# A helical minibinder for a Porphyromonas ferritin-like protein

A lone tyrosine, one helical turn from a pair of phenylalanines, marks the binding site on this ferritin-like domain-containing protein from Porphyromonas. The rest of the site is a mostly helical surface of mixed nonpolar and charged side chains. All structures and binding effects described here are computed, not measured.

Target sequence: MPTEFGSVADVFTKVYEHECLVTSKIEEMVGIASQERDMASQDFFWKYIREQVEEEDTASSIIDRIKLSREQSLIFLDEELAKV

Starting design, an 84-residue minibinder with three helices: DEEELEEILKNMKILKEYLKLLEEILEESEKIIEYLKEIIEEGKENLRSEKIRELIKEKINRIKGMIKIIEKIEKIIIKIIEEQ

Predicted structure:
């Protein structure tokens, strides 16, 4: 079994990868809307891309804080994640 | 009128492409939810941090919210296709 911090980082890496997948599919819909000059759909999908960028940034920040805490106790990690 | 029929068929093709991409998002979202649920269940011994567990539960809830929104959008698109 990987270290306790490695396992937690793997979980949030998978969350990050999921968020990137969702963004990719929405970007495909934006591409279709742009090619077909469907401005209403394009505006609608861009809103969700902005939200996905925030979700990706949140997941990435959690991963970074876990990596910074890998030599620290779980109590210290809890305190770092409370700042997210 | 041949031009009007062509526009209707083009719009239906675009809507079906949106449905396909939305279904792919739903499928992957359900997979990540099941993964995260297994991590919480298995991780009662390996994820002792309550903050980490709450972050995972919060992510599950956010993904469930996204699924509900996508399902509503799919219902609207399907109804539009059926009324063509």
């Amino acid at each position: 079994m990987p270290t306790e911090f490695g396992s937690v980082a793997d979980v949030f890496t998978k969350v990050y990868e999921h968020e990137c997948l969702v963004t990719s599919k929405i970007e495909e819909m934006v591409g279709i809307a742009s090619q077909e000059r469907d401005m209403a759909s394009q505006d609608f999908f861009w809103k969700y891309i902005r939200e996905q960028v925030e979700e990706e940034d949140t997941a990435s920040s959690i991963i970074d804080r876990i990596k910074l805490s890998r030599e620290q106790s779980l109590i210290f990690l809890d305190e770092e994640l409370a700042k997210v | 009128d041949e031009e009007e029929l062509e526009e209707i068929l083009k719009n239906m093709k675009i809507l079906k492409e949106y449905l396909k991409l939305l279904e792919e998002i739903l499928e992957e979202s359900e997979k990540i939810i099941e993964y995260l649920k297994e991590i919480i269940e298995e991780g009662k011994e390996n994820l002792r941090s309550e903050k980490i567990r709450e972050l995972i539960k919060e992510k599950i809830n956010r993904i469930k919210g996204m699924i509900k929104i996508i399902e509503k959008i799919e219902k609207i698109i399907i109804k539009i296709i059926e009324e063509q």

In each round a script edits the parent sequence, the best design so far, and the variant is compared with that parent. Target residues are always labelled as such; all others belong to the binder.

## The second and third helices

Round 1 makes Lys59Glu in the third helix, where the lysine rests on target Val15 and forms salt bridges with target Glu19 and Glu55. Predicted affinity falls sharply, and the variant cannot be docked with confidence. A carboxylate placed beside these glutamates probably turns attraction into repulsion. The edit is dropped.

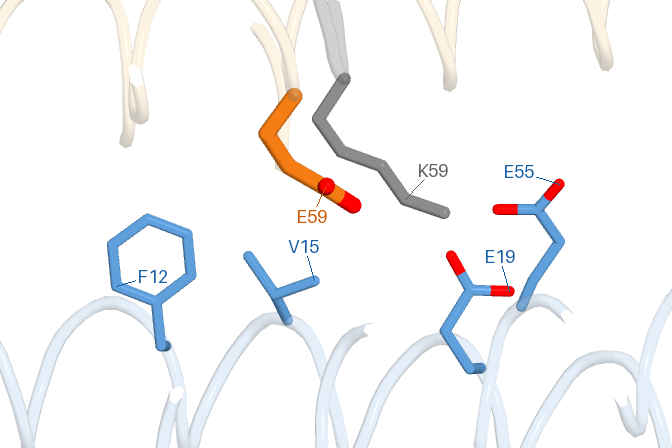
Lys59Glu near target Phe12, Val15, Glu19 and Glu55, with the old side chain gray, the new one orange and target residues blue. Only one of the repeated predictions is pictured each time, with dashes for its possible hydrogen bonds; only those that persist from model to model count as bonds in the text.

Round 2 tests Ile39Thr, replacing a second-helix residue that leans on target Val11. The result is a fall in predicted affinity, again without a reliable binding mode. Threonine keeps the branched shape but is smaller and more polar, which likely suits a valine partner less well. Ile39 stays.

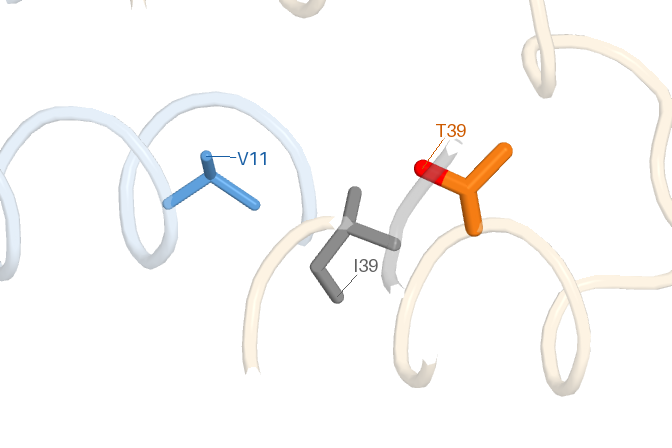
Ile39Thr beside target Val11, with the variant superposed on the parent's pose.

Round 3 combines Tyr18Ile + Tyr35Leu + Glu50Arg. In the second helix, Tyr18 covers target Met29, Ile32, Ser41 and Phe45, and Tyr35 lies against target Val11 and Lys14; Glu50, in the third, only grazes target Asp78. Predicted affinity drops steeply, and the set is discarded. The complex is too uncertain to show new contacts. Losing the broad aromatic surfaces is a plausible cause, but no single edit can be blamed.

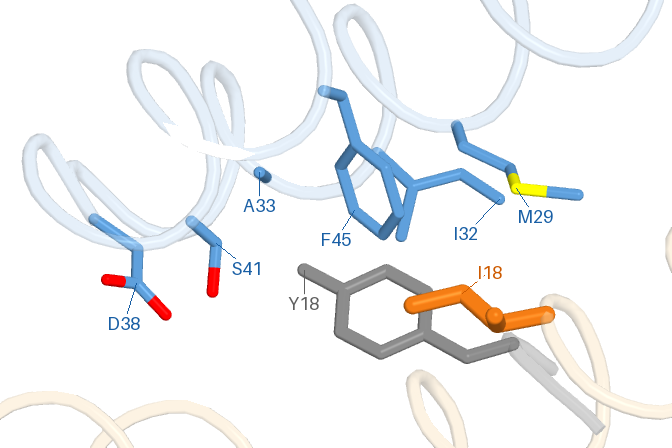
Tyr18Ile among target Met29, Ile32, Ala33, Asp38, Ser41 and Phe45.

Round 4 brings Tyr35Phe + Arg48Ala + Lys59Leu. Tyr35 and Lys59 have the partners already described, while Arg48, in the loop before the third helix, touches target Leu74. Here too predicted affinity falls a long way, with no dependable placement on the target. The variant gives up a hydroxyl, a long loop side chain and salt bridges together, so the cause is unresolved. None of the edits is kept.

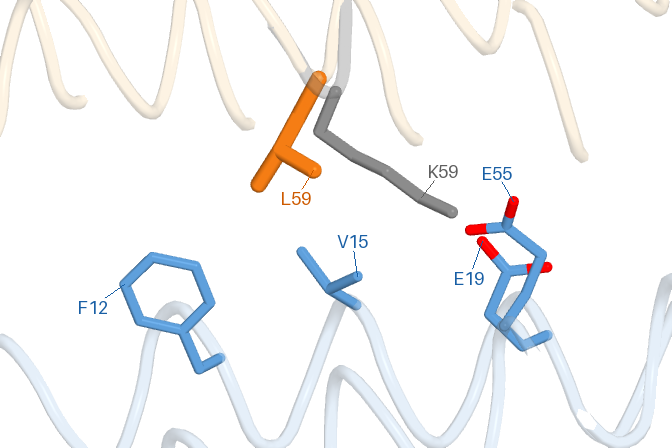
Lys59Leu near target Phe12, Val15, Glu19 and Glu55, with the variant superposed on the parent's pose.

## The loops and neighboring helices

Round 5 makes Ile14His in the loop after the first helix, where isoleucine lies against target Glu36. Predicted affinity rises sharply. Histidine keeps that partner and also reaches target Ile32, while Leu5 now meets target Phe44, and Met12 meets target Ser41 and Phe45. A flat ring able to donate hydrogen bonds probably fits this half-acidic, half-nonpolar spot better, and may help seat the first helix. This variant becomes the parent sequence.

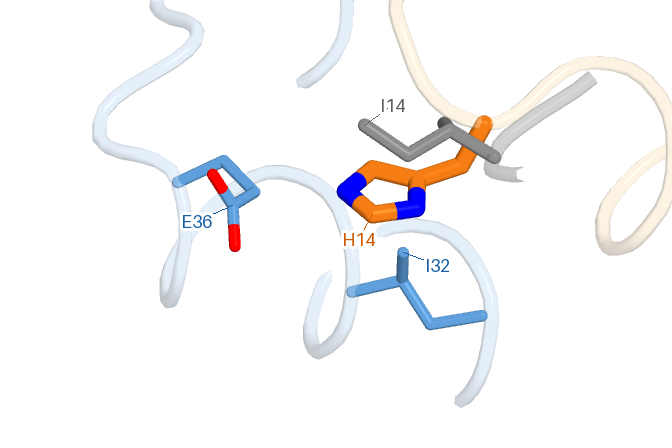
Ile14His beside target Ile32 and Glu36.

Round 6 tries Glu17Phe + Ser29Asp + Arg48Leu. Glu17 and Ser29, both in the second helix, brush target Ile32 and His18 respectively; Arg48 touches target Leu74 and makes a backbone hydrogen bond with target Glu4. Predicted affinity falls. Phe17 does settle on target Ile32, but Asp29 sits near the like charge of target Glu19, and Leu48 hardly reaches target Val8. Despite new contacts around target His18, those with target Val8, Val11 and Lys14 thin out. Repulsion and looser packing may both contribute, and the set is rejected.

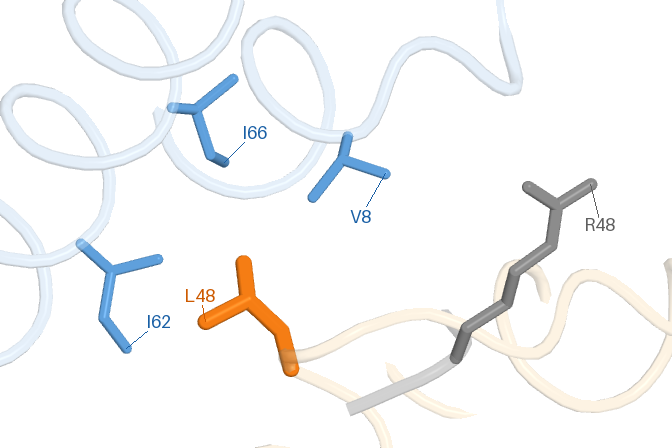
Arg48Leu near target Val8, Ile62 and Ile66, with the parent superposed on the variant's pose.

Round 7 reverses a charge with Lys64Glu, at a third-helix position with no stable target partner. Predicted affinity is essentially unchanged. The glutamate also stays clear of the target, which likely explains the tolerance, although Ile56 picks up target Val11. The parent sequence stands.

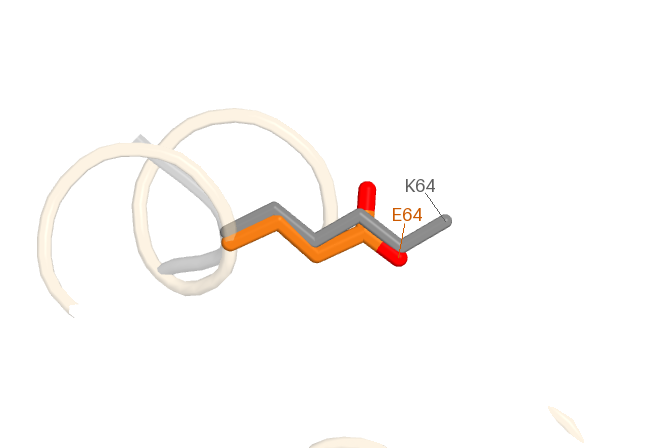
Lys64Glu, with no target residue close enough to be drawn.

Round 8 introduces Tyr18Met + Asn46Leu + Ile52Val. Tyr18 rests on target Met29, Ile32 and Phe45 and hydrogen-bonds to the backbone of target Ala33. Asn46, ending the second helix, skims target Glu4, and Ile52, in the third, contacts target Val8 and Leu77. Predicted affinity holds level. Met18 preserves the nonpolar contacts without the hydrogen bond, Leu46 engages target Glu4 and Ser7, and Val52 retains only target Val8. Small gains and losses may cancel, and the edits are set aside.

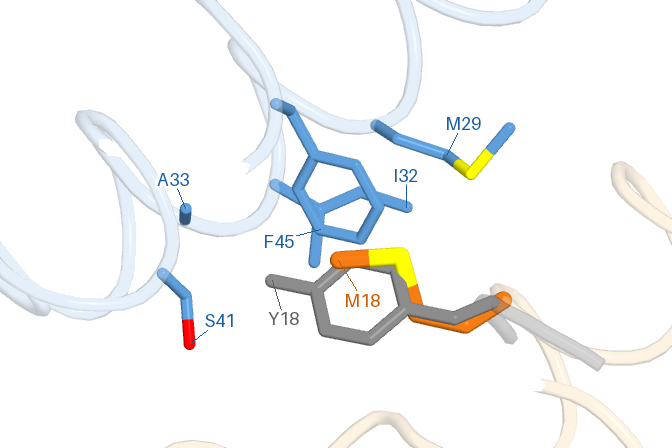
Tyr18Met among target Met29, Ile32, Ala33, Ser41 and Phe45.

Round 9 tests Arg48Tyr alone, replacing the loop arginine that contacts target Glu4 and Leu74. Predicted affinity barely moves. The tyrosine hydrogen-bonds to target Ser7 and lies on target Val8, apparently an even trade for the old contacts. The parent sequence is retained.

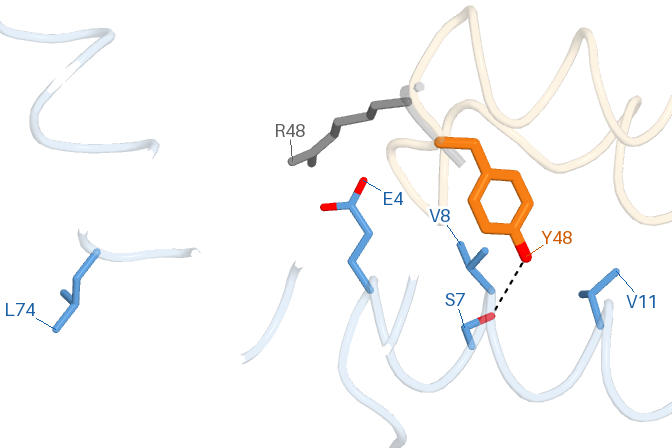
Arg48Tyr near target Glu4, Ser7, Val8, Val11 and Leu74.

Round 10 applies Met12Ala + Glu17Lys + Arg48Tyr. Met12, in the first loop, touches target Ser41, Phe44 and Phe45; Glu17 skims target Ile32; Arg48 is as before. Predicted affinity rises, and all three edits carry forward. Ala12 makes only glancing contact, Lys17 lies along target Ile32, Tyr48 again finds target Ser7 and Val8, and Ile8 gains target Ala40. Since Arg48Tyr alone is neutral, the benefit probably involves the other edits. Alanine may let the first helix settle, and lysine may suit the nearby acidic surface.

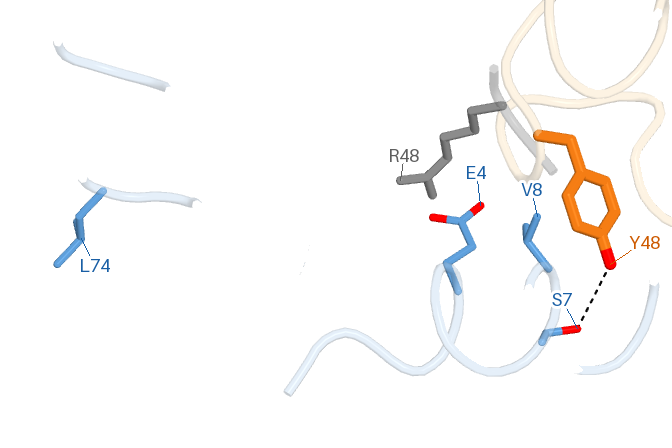
Arg48Tyr near target Glu4, Ser7, Val8 and Leu74.

## The aromatic patch and outlying contacts

Round 11 makes Leu5His + Ile32His + Leu47His. Leu5, in the first helix, touches target Phe44; Ile32, in the second, touches target Lys14 and His18; and loop residue Leu47 touches target Glu4. No clear change in predicted affinity follows. Each histidine keeps its predecessor's partners, and His32 adds target Val15. New packing on target Phe44 and Tyr48 may be offset by Tyr35 leaving target Val11 and Leu36 leaving target Val15. The edits are not adopted.

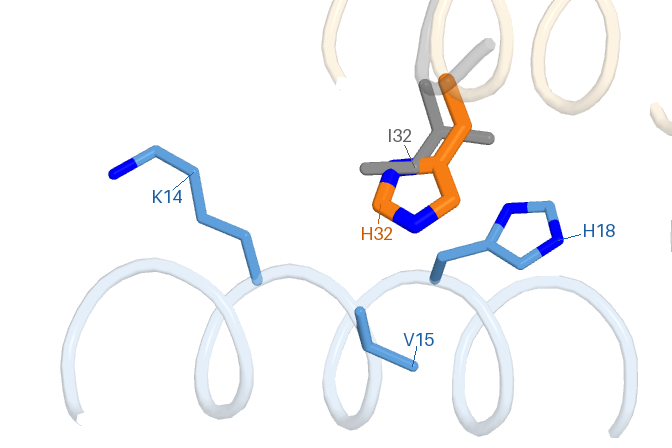
Ile32His beside target Lys14, Val15 and His18.

Round 12 shrinks side chains with Ile8Thr + Leu55Val + Lys59Gly. First-helix Ile8 contacts target Ala40, third-helix Leu55 contacts target Phe12 and Ile62, and Lys59 retains target Val15 and its salt bridges. Predicted affinity falls heavily, and the variant is discarded. The binder shifts on the target: Thr8 touches target Ala40 and Ser41, Val55 loses target Phe12, Gly59 scarcely reaches target Val15, and the Tyr18 hydrogen bond disappears. Hollowing out the third helix's face is a likely cause, and glycine may also weaken the helix, though neither is isolated.

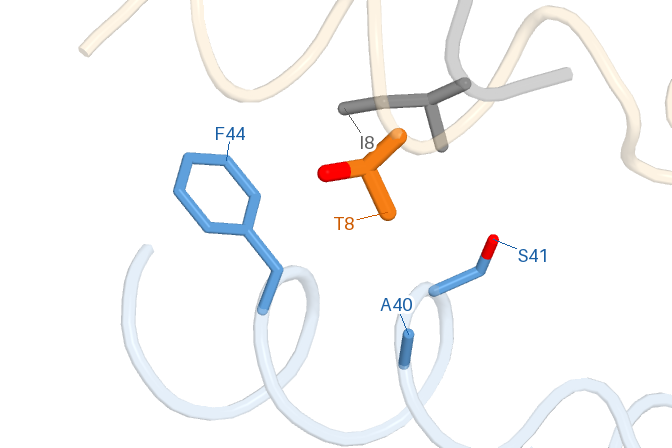
Ile8Thr near target Ala40, Ser41 and Phe44.

Round 13 edits the third helix with Glu58Asn + Ile69Arg + Ile70Phe. Only Ile69 has a consistent partner, target Tyr48. Predicted affinity rises. Arg69 stays against that ring and forms a salt bridge with target Glu51, Phe70 reaches target Ile26 and Tyr48, and Met66 and Ile73 also close on the tyrosine. Asn58 remains off the interface. Fuller burial of target Tyr48 probably helps, although the edits cannot be credited separately. All three enter the parent sequence.

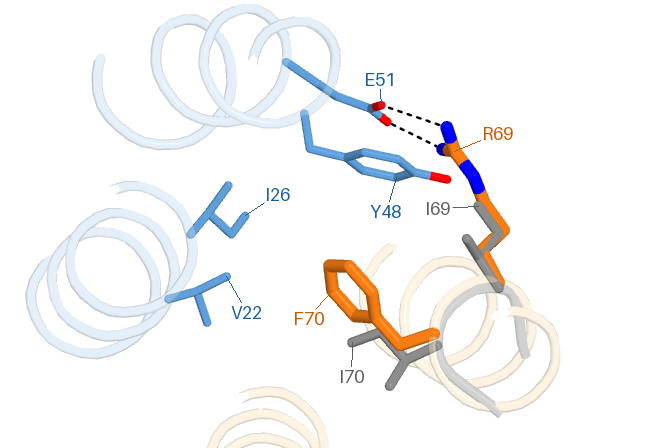
Ile69Arg + Ile70Phe near target Val22, Ile26, Tyr48 and Glu51.

## The surface around target Lys25 and Met29

Round 14 makes Leu21Val, at a second-helix position resting on target Glu28 and Met29. Predicted affinity stays about the same. Valine keeps both partners and adds target Lys25, while Glu24 comes near the like charge of target Glu28. A smaller nonpolar residue seems sufficient here, but the parent sequence keeps leucine.

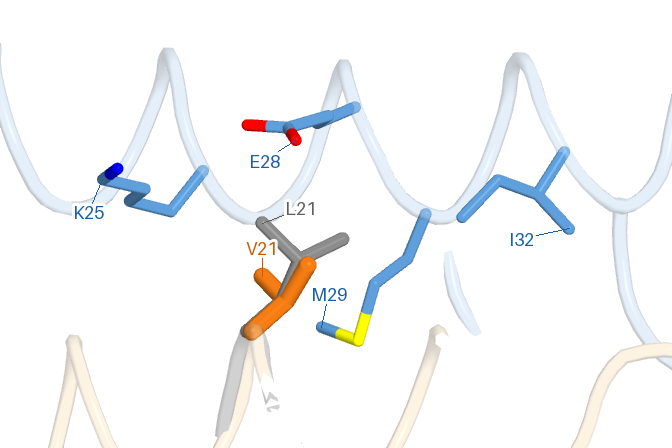
Leu21Val beside target Lys25, Glu28, Met29 and Ile32.

Round 15 tests Ile8Glu + Leu21Asp + Tyr48Phe. Ile8 now lies on target Ala40 and Phe44, Leu21 on target Glu28 and Met29, and binder Tyr48 on target Val8. Predicted affinity falls, so none is retained. Glu8 loses target Phe44 and approaches target Asp38, Asp21 sits against target Glu28, and Ile73 parts from target Tyr48. Phe48 spreads across target Ser7, Val8 and Val11, so the like-charge pairings are the likelier culprits.

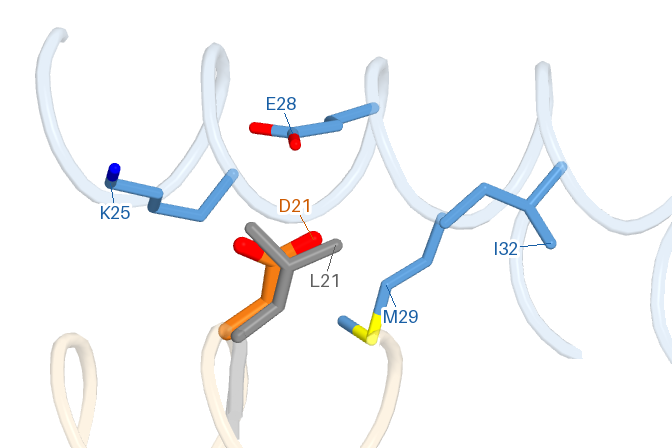
Leu21Asp beside target Lys25, Glu28, Met29 and Ile32.

Round 16 combines Glu24Asp + Ile63Val + Arg69Glu. Second-helix Glu24 forms a salt bridge with target Lys25, third-helix Ile63 grazes target His18 and Glu19, and Arg69 engages target Tyr48 and Glu51. Predicted affinity shows little change, and the parent sequence stands. Asp24 preserves its salt bridge, Val63 remains marginal, Glu69 hydrogen-bonds to target Tyr48, and binder Glu28 gains a hydrogen bond to target His18. The salt bridge to target Glu51 thus appears replaceable.

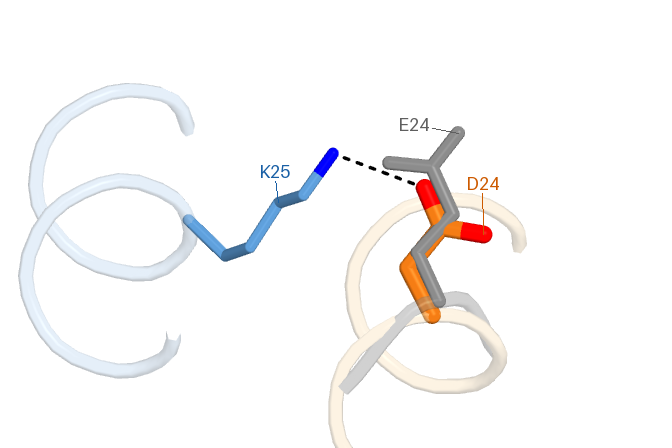
Glu24Asp beside target Lys25.

Round 17 makes Tyr18Phe, removing the hydroxyl from a residue that covers target Met29, Ile32 and Phe45 and hydrogen-bonds to target Ala33. Predicted affinity is about level. The ring keeps its nonpolar partners and adds target Ser41. As with methionine in round 8, filling this pocket seems to matter more than the hydrogen bond. Tyr18 stays.

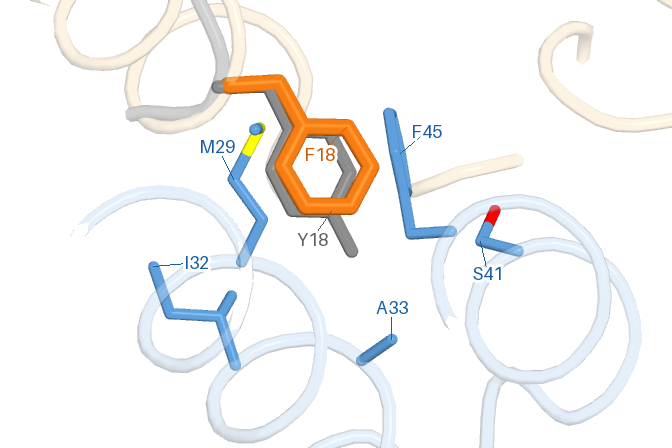
Tyr18Phe among target Met29, Ile32, Ala33, Ser41 and Phe45.

## The surface around target Phe12 and Val15

Round 18 tries Leu9Phe + Tyr48Ile + Lys59Leu. First-helix Leu9 brushes target Ser41 and Phe45, binder Tyr48 rests on target Val8, and Lys59 contacts target Val15, Glu19 and Glu55. Predicted affinity neither rises nor falls appreciably. Phe9 engages target Ser41, Phe44 and Phe45, Ile48 has no lasting partner, and Leu59 lies on target Phe12 and Val15. Nonpolar packing may compensate for the lost salt bridges, so the fall in round 4 may reflect the accompanying edits or the earlier parent. The set is not kept.

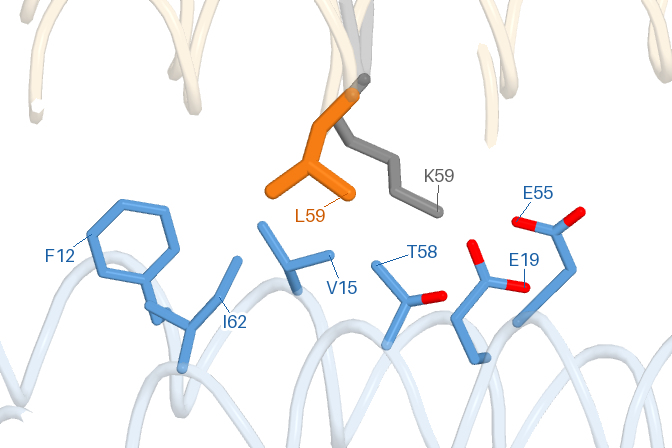
Lys59Leu near target Phe12, Val15, Glu19, Glu55, Thr58 and Ile62.

Round 19 makes Lys13Arg + Glu28Lys + Lys59Phe. Loop residue Lys13 touches target Glu36, second-helix Glu28 touches target Leu21, and Lys59 is as before. Predicted affinity remains comparable, and the parent sequence is unchanged. Arg13 forms a salt bridge with target Glu36, Lys28 keeps target Leu21, and Phe59 spreads over target Phe12, Val15, Thr58, Ala59 and Ile62. Again, hydrophobic bulk seems able to stand in for the lysine's charge.

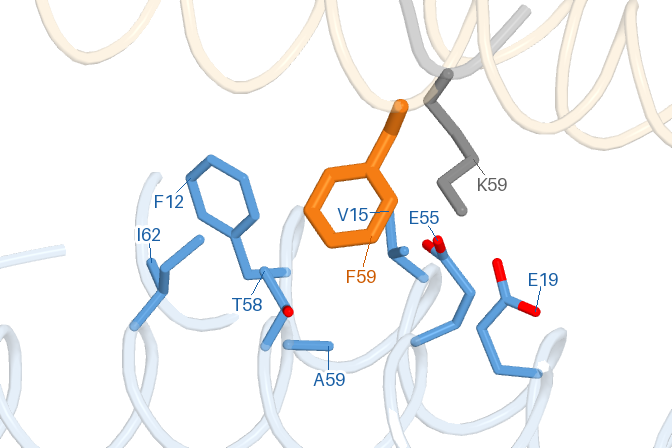
Lys59Phe among target Phe12, Val15, Glu19, Glu55, Thr58, Ala59 and Ile62.

## The whole interface

The best design is the round 13 variant, carrying Met12Ala + Ile14His + Glu17Lys + Arg48Tyr + Glu58Asn + Ile69Arg + Ile70Phe. Its predicted affinity is far above that of the start, and its interface is modelled with confidence.

Final design: DEEELEEILKNAKHLKKYLKLLEEILEESEKIIEYLKEIIEEGKENLYSEKIRELIKNKINRIKGMIKRFEKIEKIIIKIIEEQ

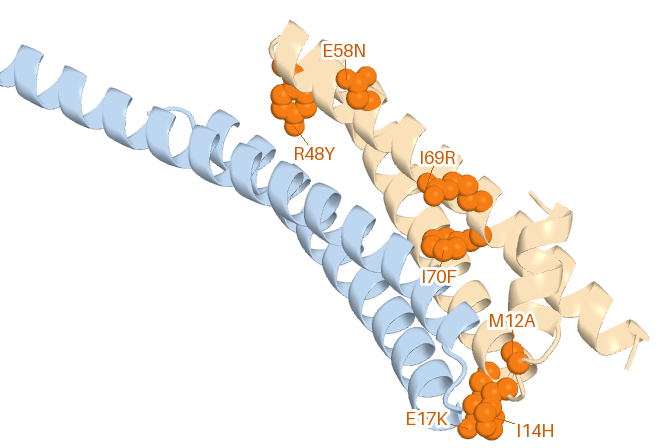
The final complex, with the target pale blue, the binder pale orange and side chains that differ from the start as orange spheres.

The predictions favor continuous nonpolar cover along the target's helices, with compatible polar groups at the margins. Histidine at position 14, which touches target Ile32 and in the final model hydrogen-bonds to target Glu36, gives the clearest single gain. Position 18 favors a large side chain over target Met29 and Phe45, with tyrosine, phenylalanine and methionine all tolerated. Position 21 suits leucine or valine, position 39 prefers isoleucine to threonine against target Val11, and Tyr35 and Leu55 are best left bulky.

Around target Tyr48, the favored arrangement is Phe70 flanked by Met66, Arg69 and Ile73, with the charge at 69 apparently negotiable. Position 59 accepts either a lysine that pairs with target Glu19 and Glu55 or, in the later parent, a large nonpolar residue reaching target Phe12. Positions 48 and 64 appear permissive.

The predictions disfavor acidic residues facing the target's carboxylates, directly shown at position 59 and suggested by combined edits at 8, 21 and 29. They also weigh against stripping bulk from several interface positions at once.